The target is a putative OmpA/MotB protein from Betaproteobacteria.

Target sequence: MEPAPAPAPAPAPAPAPAPVPAPVPVSEKVTYSADAFFQFNKAVLQPAGKQSLDDLADKIKAVNLETVISTGYTDSFGSVAYNQKLSLRRAEAVKAYLVSKGIPADKIYIEGKGKTDFRVDPKSCKGTFKKQIECQAPNRRAVVEIVGSRTVTK

Starting minibinder sequence: GFIEFEVNGYKIYLFPIEEDLFDEEEYENPASEIVEDEEVYEPASIEFVRIGNQPYQVFIFRRKKKKQ

Backbone model:
Amino acid sequence: MEPAPAPAPAPAPAPAPAPVPAPVPVSEKVTYSADAFFQFNKAVLQPAGKQSLDDLADKIKAVNLETVISTGYTDSFGSVAYNQKLSLRRAEAVKAYLVSKGIPADKIYIEGKGKTDFRVDPKSCKGTFKKQIECQAPNRRAVVEIVGSRTVTK
Amino acid sequence: GFIEFEVNGYKIYLFPIEEDLFDEEEYENPASEIVEDEEVYEPASIEFVRIGNQPYQVFIFRRKKKKQ
């Protein structure tokens, strides 16, 4: 006539693990740079330049893009006016390529600086005109600078 | 390709250029530091010419007289 004793209470659940603190997102500024080189009197991107810009475009995809600056330069040969136009054409060629890779045109600023900021001092180039053209190859360039941000956790 | 020749004591280089860089009115007296073997030549001019439908930038050097 006596009912069976009530089953023992179930064991208390194990305490929950301590909560892990949530990561705090912060913005971190990032910059990237690349060079594209050009032949004498040309503003046509070469395969090596395209490869460098492809690599740069991949890095852009990993950030919140703020600004791209494409700055063209020349060697010392010819007038200031001619080289100003040529340098601008070089900067434009880079912009057109980056747009073709999906980078917004309104974030790409171009500048032509003509025969300035030489990587190789033209006075250090000796010999025939053809040798001096070869010597100044590093001056025939467009420099691409990218500014963006990315979110990281502390 | 460029064209290179010498005539009447001048060494001349013609570099083909794109149409948008051609400026038929532009002439530069070479105060520039351009040299073609400075023991033999001195810069004379930088000009633009069109031959047929192809524009060129032209670099002209004058053969120096021997010193003495």

All structures, and all verdicts on whether binding rose, fell or held steady, were computed rather than measured.

## Variant 1: F48Y

Binder residue F48, on strand 4, rested against the target's Y82. Changing it to tyrosine was predicted to be neutral, so the starting design remained the parent sequence.

Y48 kept the same contact, probably because the aromatic ring was preserved. Elsewhere, binder L21 gained a backbone hydrogen bond to target K85 and binder E26 engaged target Y82, with no net benefit.

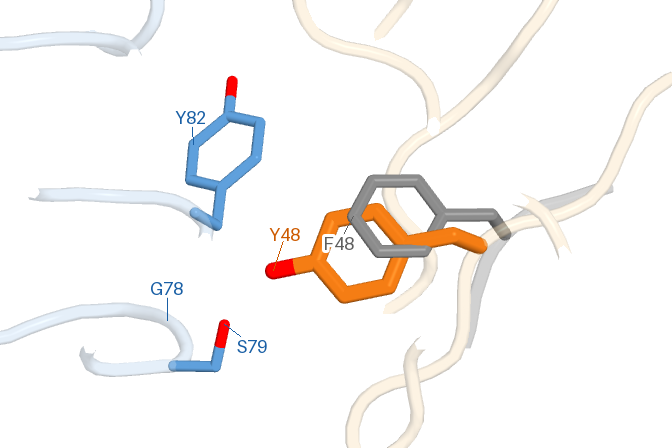
F48Y with target G78, S79 and Y82, showing the old side chain in gray, the new one in orange and target residues in blue. The close-ups each come from a single predicted structure, whose polar contacts are dashed; some don't hold up in repeat predictions, and the text doesn't count them.

## Variant 2: F59Y

On strand 5, F59 sat against an aromatic cluster formed by the target's F40, F77 and F129. Computed binding stayed about level with tyrosine here, and the mutation was not kept.

Y59 held those contacts and added a hydrogen bond to the backbone of target G78. A hydroxyl must shed water to enter an interface, which may have cancelled the value of the new bond.

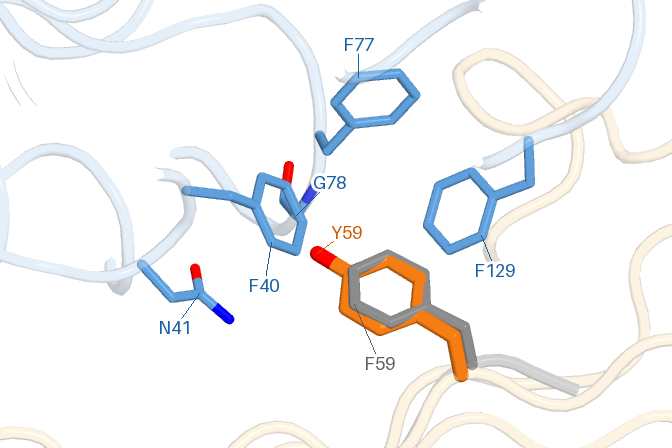
F59Y with target F40, N41, F77, G78 and F129.

## Variant 3: N29E

N29 lay in a binder loop and had no lasting contact with the target. The glutamate variant was a better predicted binder and became the parent sequence.

E29 had no stable partner either, but contacts shifted around strand 3. The backbone hydrogen bond to target Q132 passed from binder V35 to E33, and V35 paired its backbone with that of target G127. Binder I34 and E36 lost their packing against target F77 and F129, respectively. The benefit may have come indirectly from this rearrangement.

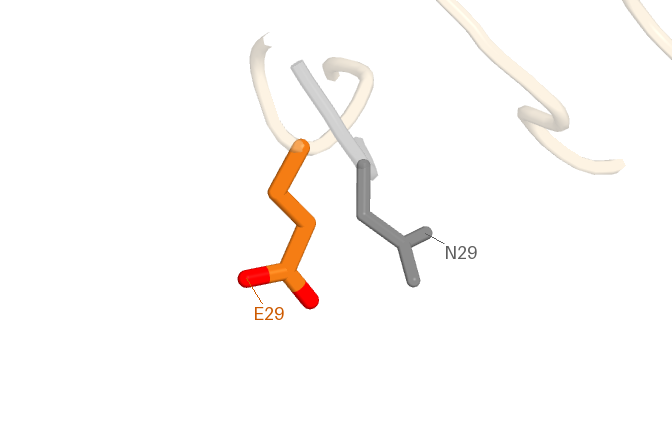
N29E, with the old binder overlaid on the new pose and no target residue near enough to draw.

## Variant 4: F59G

In the new parent sequence, F59 touched target F40, F77, G78 and F129. Replacing it with glycine was predicted to be strongly deleterious.

The binder could no longer be placed reliably on the target. Removing the ring probably left a cavity against the aromatic cluster, and glycine may also have weakened the strand.

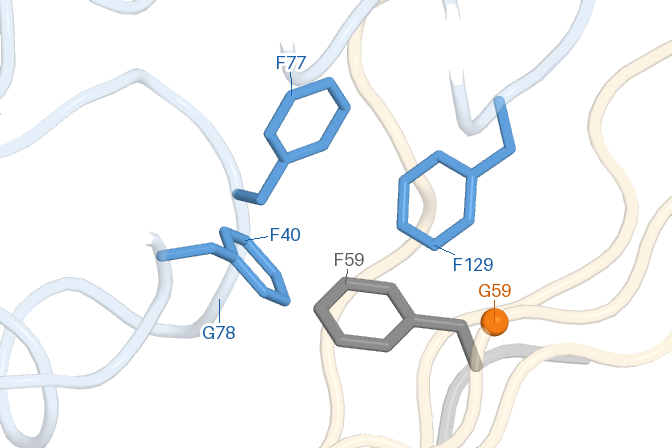
F59G with target F40, F77, G78 and F129.

## Variant 5: Y13D + I34L + F59W

Y13 on strand 2 contacted target F129, I34 on strand 3 contacted target T128 and F129, and F59 faced the aromatic cluster. With all three mutated, computed binding went down sharply.

No trustworthy model of the complex emerged. Aspartate may have put a charge against a hydrophobic surface, tryptophan may have been too bulky, and leucine favors strands less than isoleucine does. Their effects could not be separated.

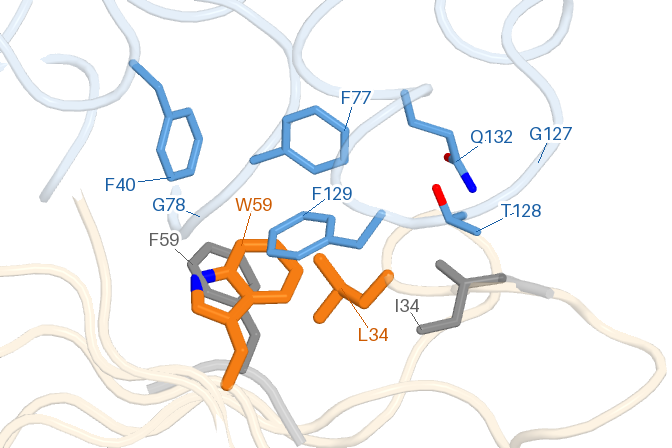
F59W and I34L with target F40, F77, G78, G127, T128, F129 and Q132.

## Variant 6: D20S + V35N + I46H

Loop residue D20 formed a salt bridge with target R89, V35 on strand 3 bonded to the backbone of target G127, and I46 on strand 4 leaned on target G78. The combination was expected to reduce affinity.

S20 made only a hydrogen bond to R89. N35 paired with the backbones of target G127 and T128, H46 touched target G78 and S79 and bonded to the latter's backbone, and binder P16 gained a backbone hydrogen bond to target N41. Losing the charge pair, or two strand-favoring side chains, may have outweighed these additions.

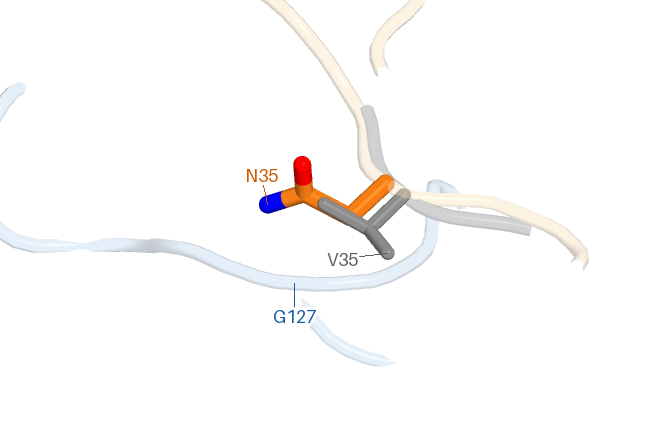
V35N with target G127.

## Variant 7: Y13H + F15Y + D23E

On strand 2, Y13 touched target F129, while F15 nestled against target F40, F129 and I133. Loop residue D23 only grazed target K85. This variant was a much poorer predicted binder.

Its placement was too uncertain for contacts to be read. Added polarity beside the target's hydrophobic patch was a plausible cause, though this variant could not single out a mutation.

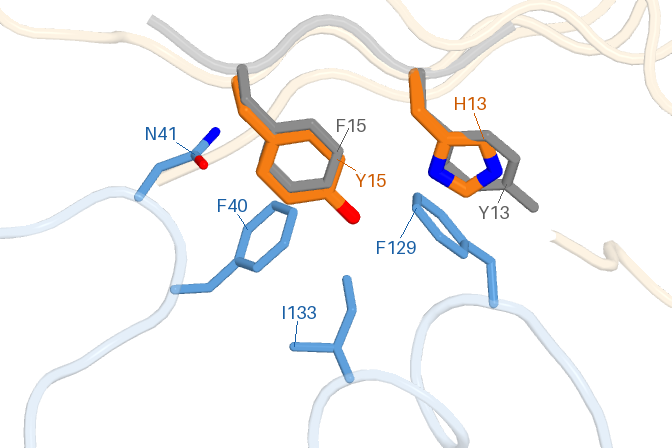
F15Y and Y13H with target F40, N41, F129 and I133.

## Variant 8: I17S + L21F + E36N

In the loop after strand 2, I17 touched target Y82, and L21 fitted against Y82, K85 and L86 on a target helix. E36, on strand 3, contacted target T128 and bonded to the backbone of target F129. Together the mutations were predicted to be harmful.

S17 hydrogen-bonded to Y82, F21 no longer reached L86, and N36 kept only a faint contact with T128. The salt bridge to target R89 moved from binder D20 to E19, and binder P16 gained a backbone bond to target N41. A poorer fit on the helix or the lost E36 bond could each have contributed.

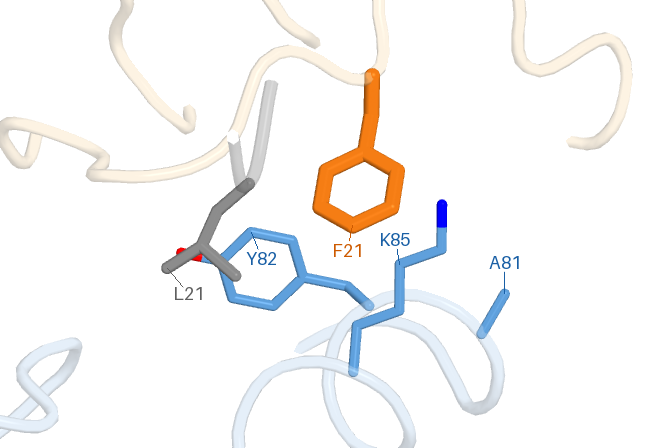
L21F with target A81, Y82 and K85, the old binder overlaid on the new pose.

## Variant 9: S32Y

Loop residue S32 made only glancing contact with target Q132. Tyrosine was predicted to be harmless, but it offered no clear gain and the parent sequence stayed unchanged.

Y32 reached the target's F77. The edge of the aromatic cluster apparently had room for another ring, although that contact alone made little difference.

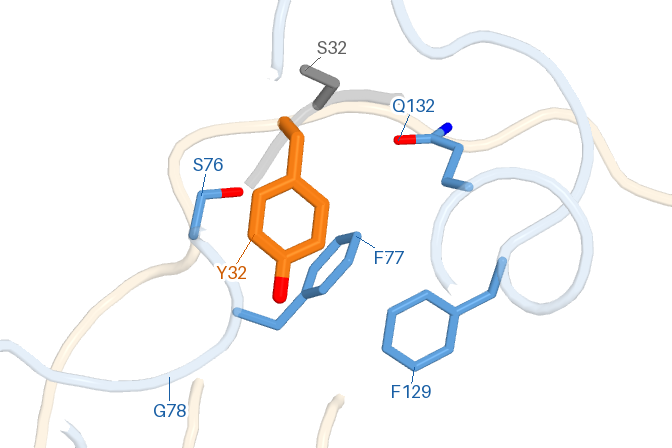
S32Y with target S76, F77, G78, F129 and Q132.

## Variant 10: F59L

Leucine replaced the F59 ring that lay against target F40, F77, G78 and F129. Computed binding went down.

L59 retained F77 and F129 but lost F40 and G78, while binder E28 picked up a contact with target V80. Leucine fell between the tolerated tyrosine and the much poorer glycine, suggesting that the site needed the reach of a flat ring as well as hydrophobicity.

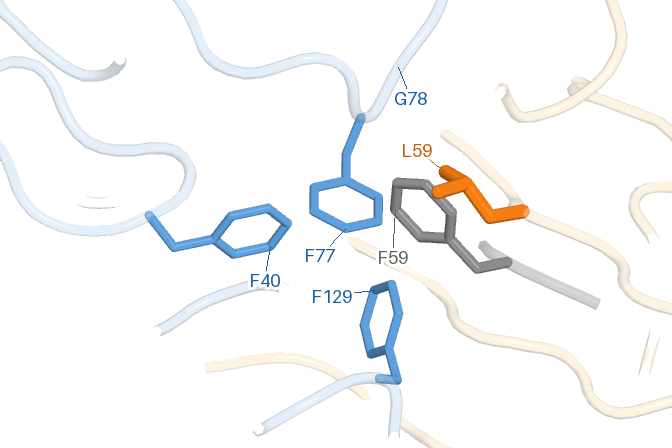
F59L with target F40, F77, G78 and F129.

## Variant 11: E18D + E33D + F61N

In the binder's loops, E18 scarcely reached target R89, and E33 made a backbone hydrogen bond to target Q132. F61, on strand 5, rested on target F129. These mutations were expected to reduce affinity greatly.

The complex could not be modelled with confidence. Losing the ring against F129 seemed a likely cause, but the two shortened acids could not be ruled out.

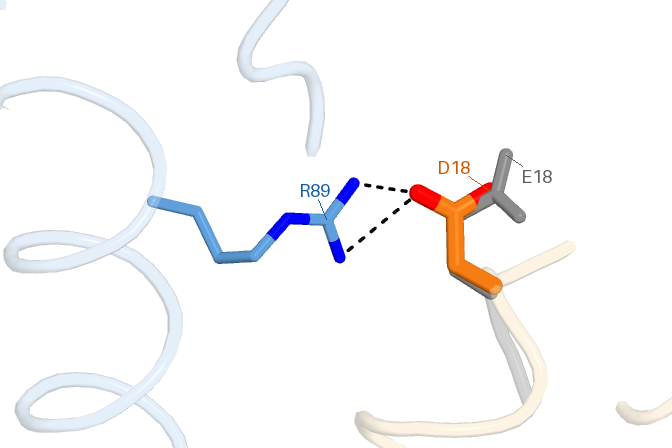
E18D with target R89.

## Variant 12: D23E

D23, the loop residue at the fringe of target K85, was lengthened to glutamate. The mutation was predicted to be neutral and was not carried forward.

E23 lay against K85 and formed a salt bridge with it. Exposed charge pairs compete with water, which may explain the lack of gain. The result also pointed to the strand 2 mutations as the likelier problem in variant 7.

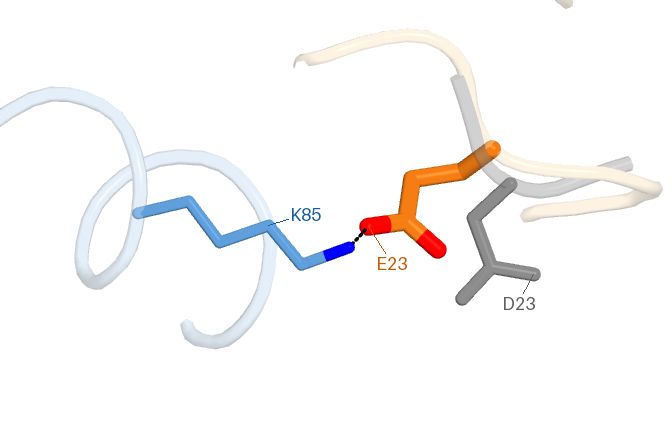
D23E with target K85.

## Variant 13: D23E + S32Y + I46V

D23 and S32 had marginal contacts with target K85 and Q132, respectively, and I46 touched target G78. The combination was a far better predicted binder and became the parent sequence.

E23 formed a salt bridge with K85 and also touched target Y82, Y32 met target F77, and the smaller V46 had no persistent target contact. Binder Y27 now lay against G78 and hydrogen-bonded to target K115, while binder I17 gained contact with target N41.

D23E and S32Y had each been neutral alone. Trimming residue 46 may have made room for Y27, but I46V was never tested alone, so the gain could also have depended on the mutations acting together.

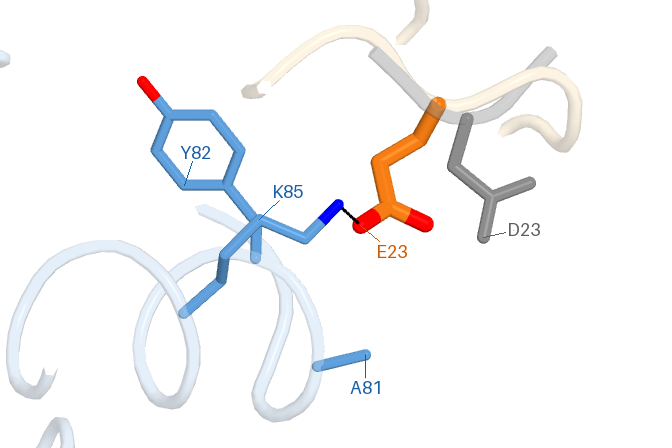
D23E with target A81, Y82 and K85.

## Variant 14: E33N

E33, in the loop before strand 3, had a backbone hydrogen bond to target Q132. Asparagine here was predicted to be very harmful.

That bond survived, but the neighboring contacts changed. Binder Y27 lost target G78 and K115, binder Y32 left target F77 for P122 and K123, and binder V35 settled against target G127. The glutamate side chain may therefore have helped hold the loop in a shape that positioned both tyrosines.

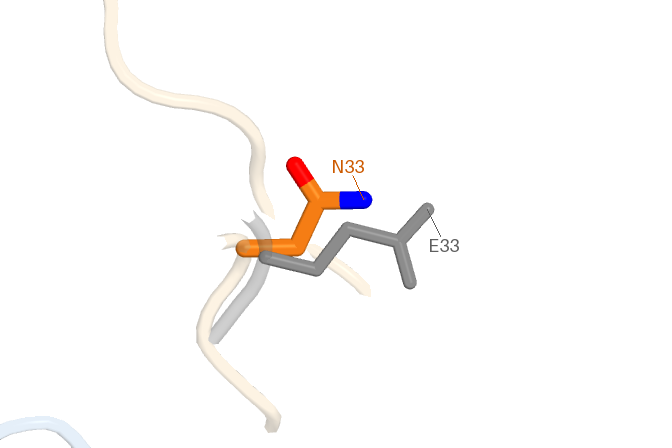
E33N, with no target residue near enough to draw.

## Variant 15: F59Y

Tyrosine was tried again at F59, which still contacted target F40, F77, G78 and F129 in the updated parent sequence. Computed binding was essentially unchanged, so phenylalanine stayed.

As before, Y59 kept the aromatic contacts and hydrogen-bonded to the G78 backbone. The same result in two backgrounds suggested that the ring mattered and the hydroxyl was merely accommodated.

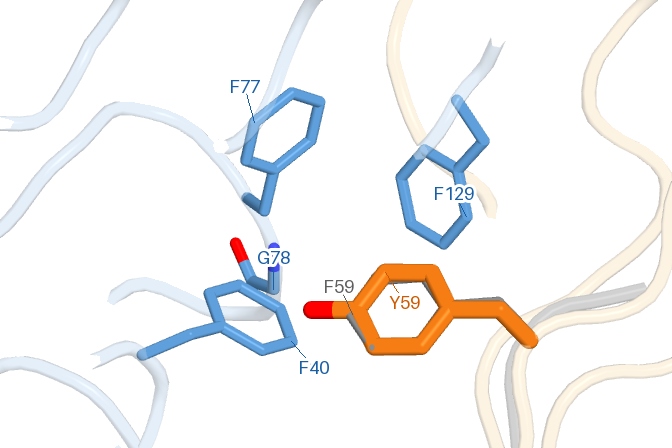
F59Y with target F40, F77, G78 and F129.

## Variant 16: E18Y

In this parent sequence, loop residue E18 formed a salt bridge with target R89. With tyrosine in its place, computed binding went down steeply.

Y18 touched target K42, A43 and R89 and bonded to the A43 backbone. However, the salt bridge was gone, as was the hydrogen bond from binder Y27 to target K115. The extra packing apparently could not replace these polar interactions.

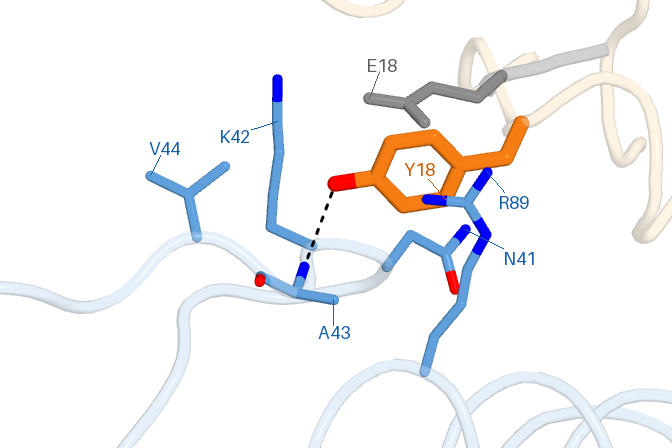
E18Y with target N41, K42, A43, V44 and R89.

## Variant 17: F61R

F61 on strand 5, which lay against target F129, was changed to arginine. This was predicted to be severely deleterious.

No dependable binding arrangement was found. A flexible, charged side chain was probably a poor partner for the hydrophobic F129. This single mutation also supported the suspicion that F61N had contributed to the drop in variant 11.

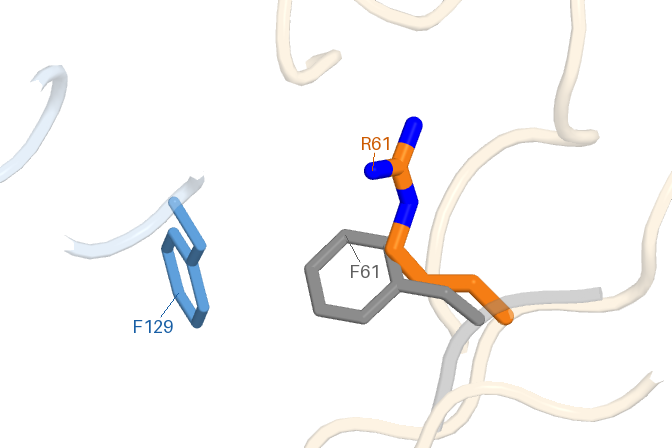
F61R with target F129.

## The final design

Variant 13 was the best overall, carrying N29E + D23E + S32Y + I46V. It was a far better predicted binder than the starting design, and its interface was modelled with confidence.

Final sequence: GFIEFEVNGYKIYLFPIEEDLFEEEEYEEPAYEIVEDEEVYEPASVEFVRIGNQPYQVFIFRRKKKKQ

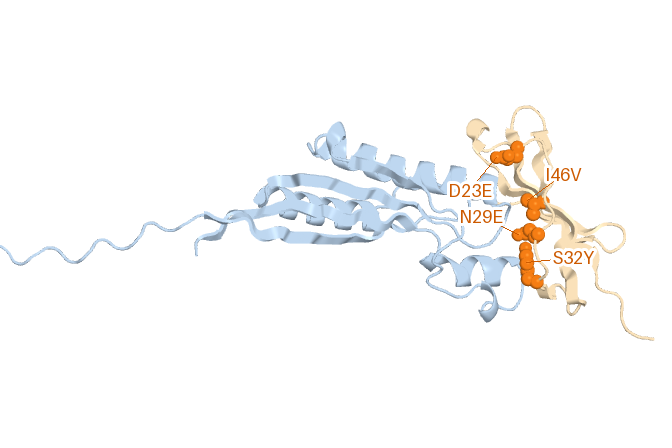
The whole final complex, with the target in pale blue, the binder in pale orange and side chains that differ from the start as orange spheres.

## What this target wants from a binder

The predictions favored a hydrophobic, largely aromatic face against target F40, F77, F129 and I133, supplied by binder Y13, F15, I34, F59 and F61. Position 59 did best with phenylalanine or tyrosine, and position 61 with its original phenylalanine. Evidence for positions 13, 15 and 34 came only from combined mutations.

Along the target helix, the favored design placed binder L21 against target Y82, K85 and L86, with binder F48 and Q57 also covering Y82. Acids met the basic residues there: binder E18 and D20 paired with target R89, and binder E23 with target K85.

The predictions also favored glutamate at binder positions 29 and 33, probably in part for loop shape, and the combination of E23, Y32 and V46. In that arrangement, binder Y27 reached target G78, S79 and K115, binder E29 bonded to the G78 backbone, and binder Y32 met target F77. Binder E33, V35 and E36 hydrogen-bonded to the target stretch from G127 to Q132.

The computed results argued against small or charged side chains facing the aromatic cluster, against removing the acids near target R89, and against disturbing the loop that carries Y27 and Y32. An added hydrogen bond or contact was not, by itself, a reliable sign of better predicted binding.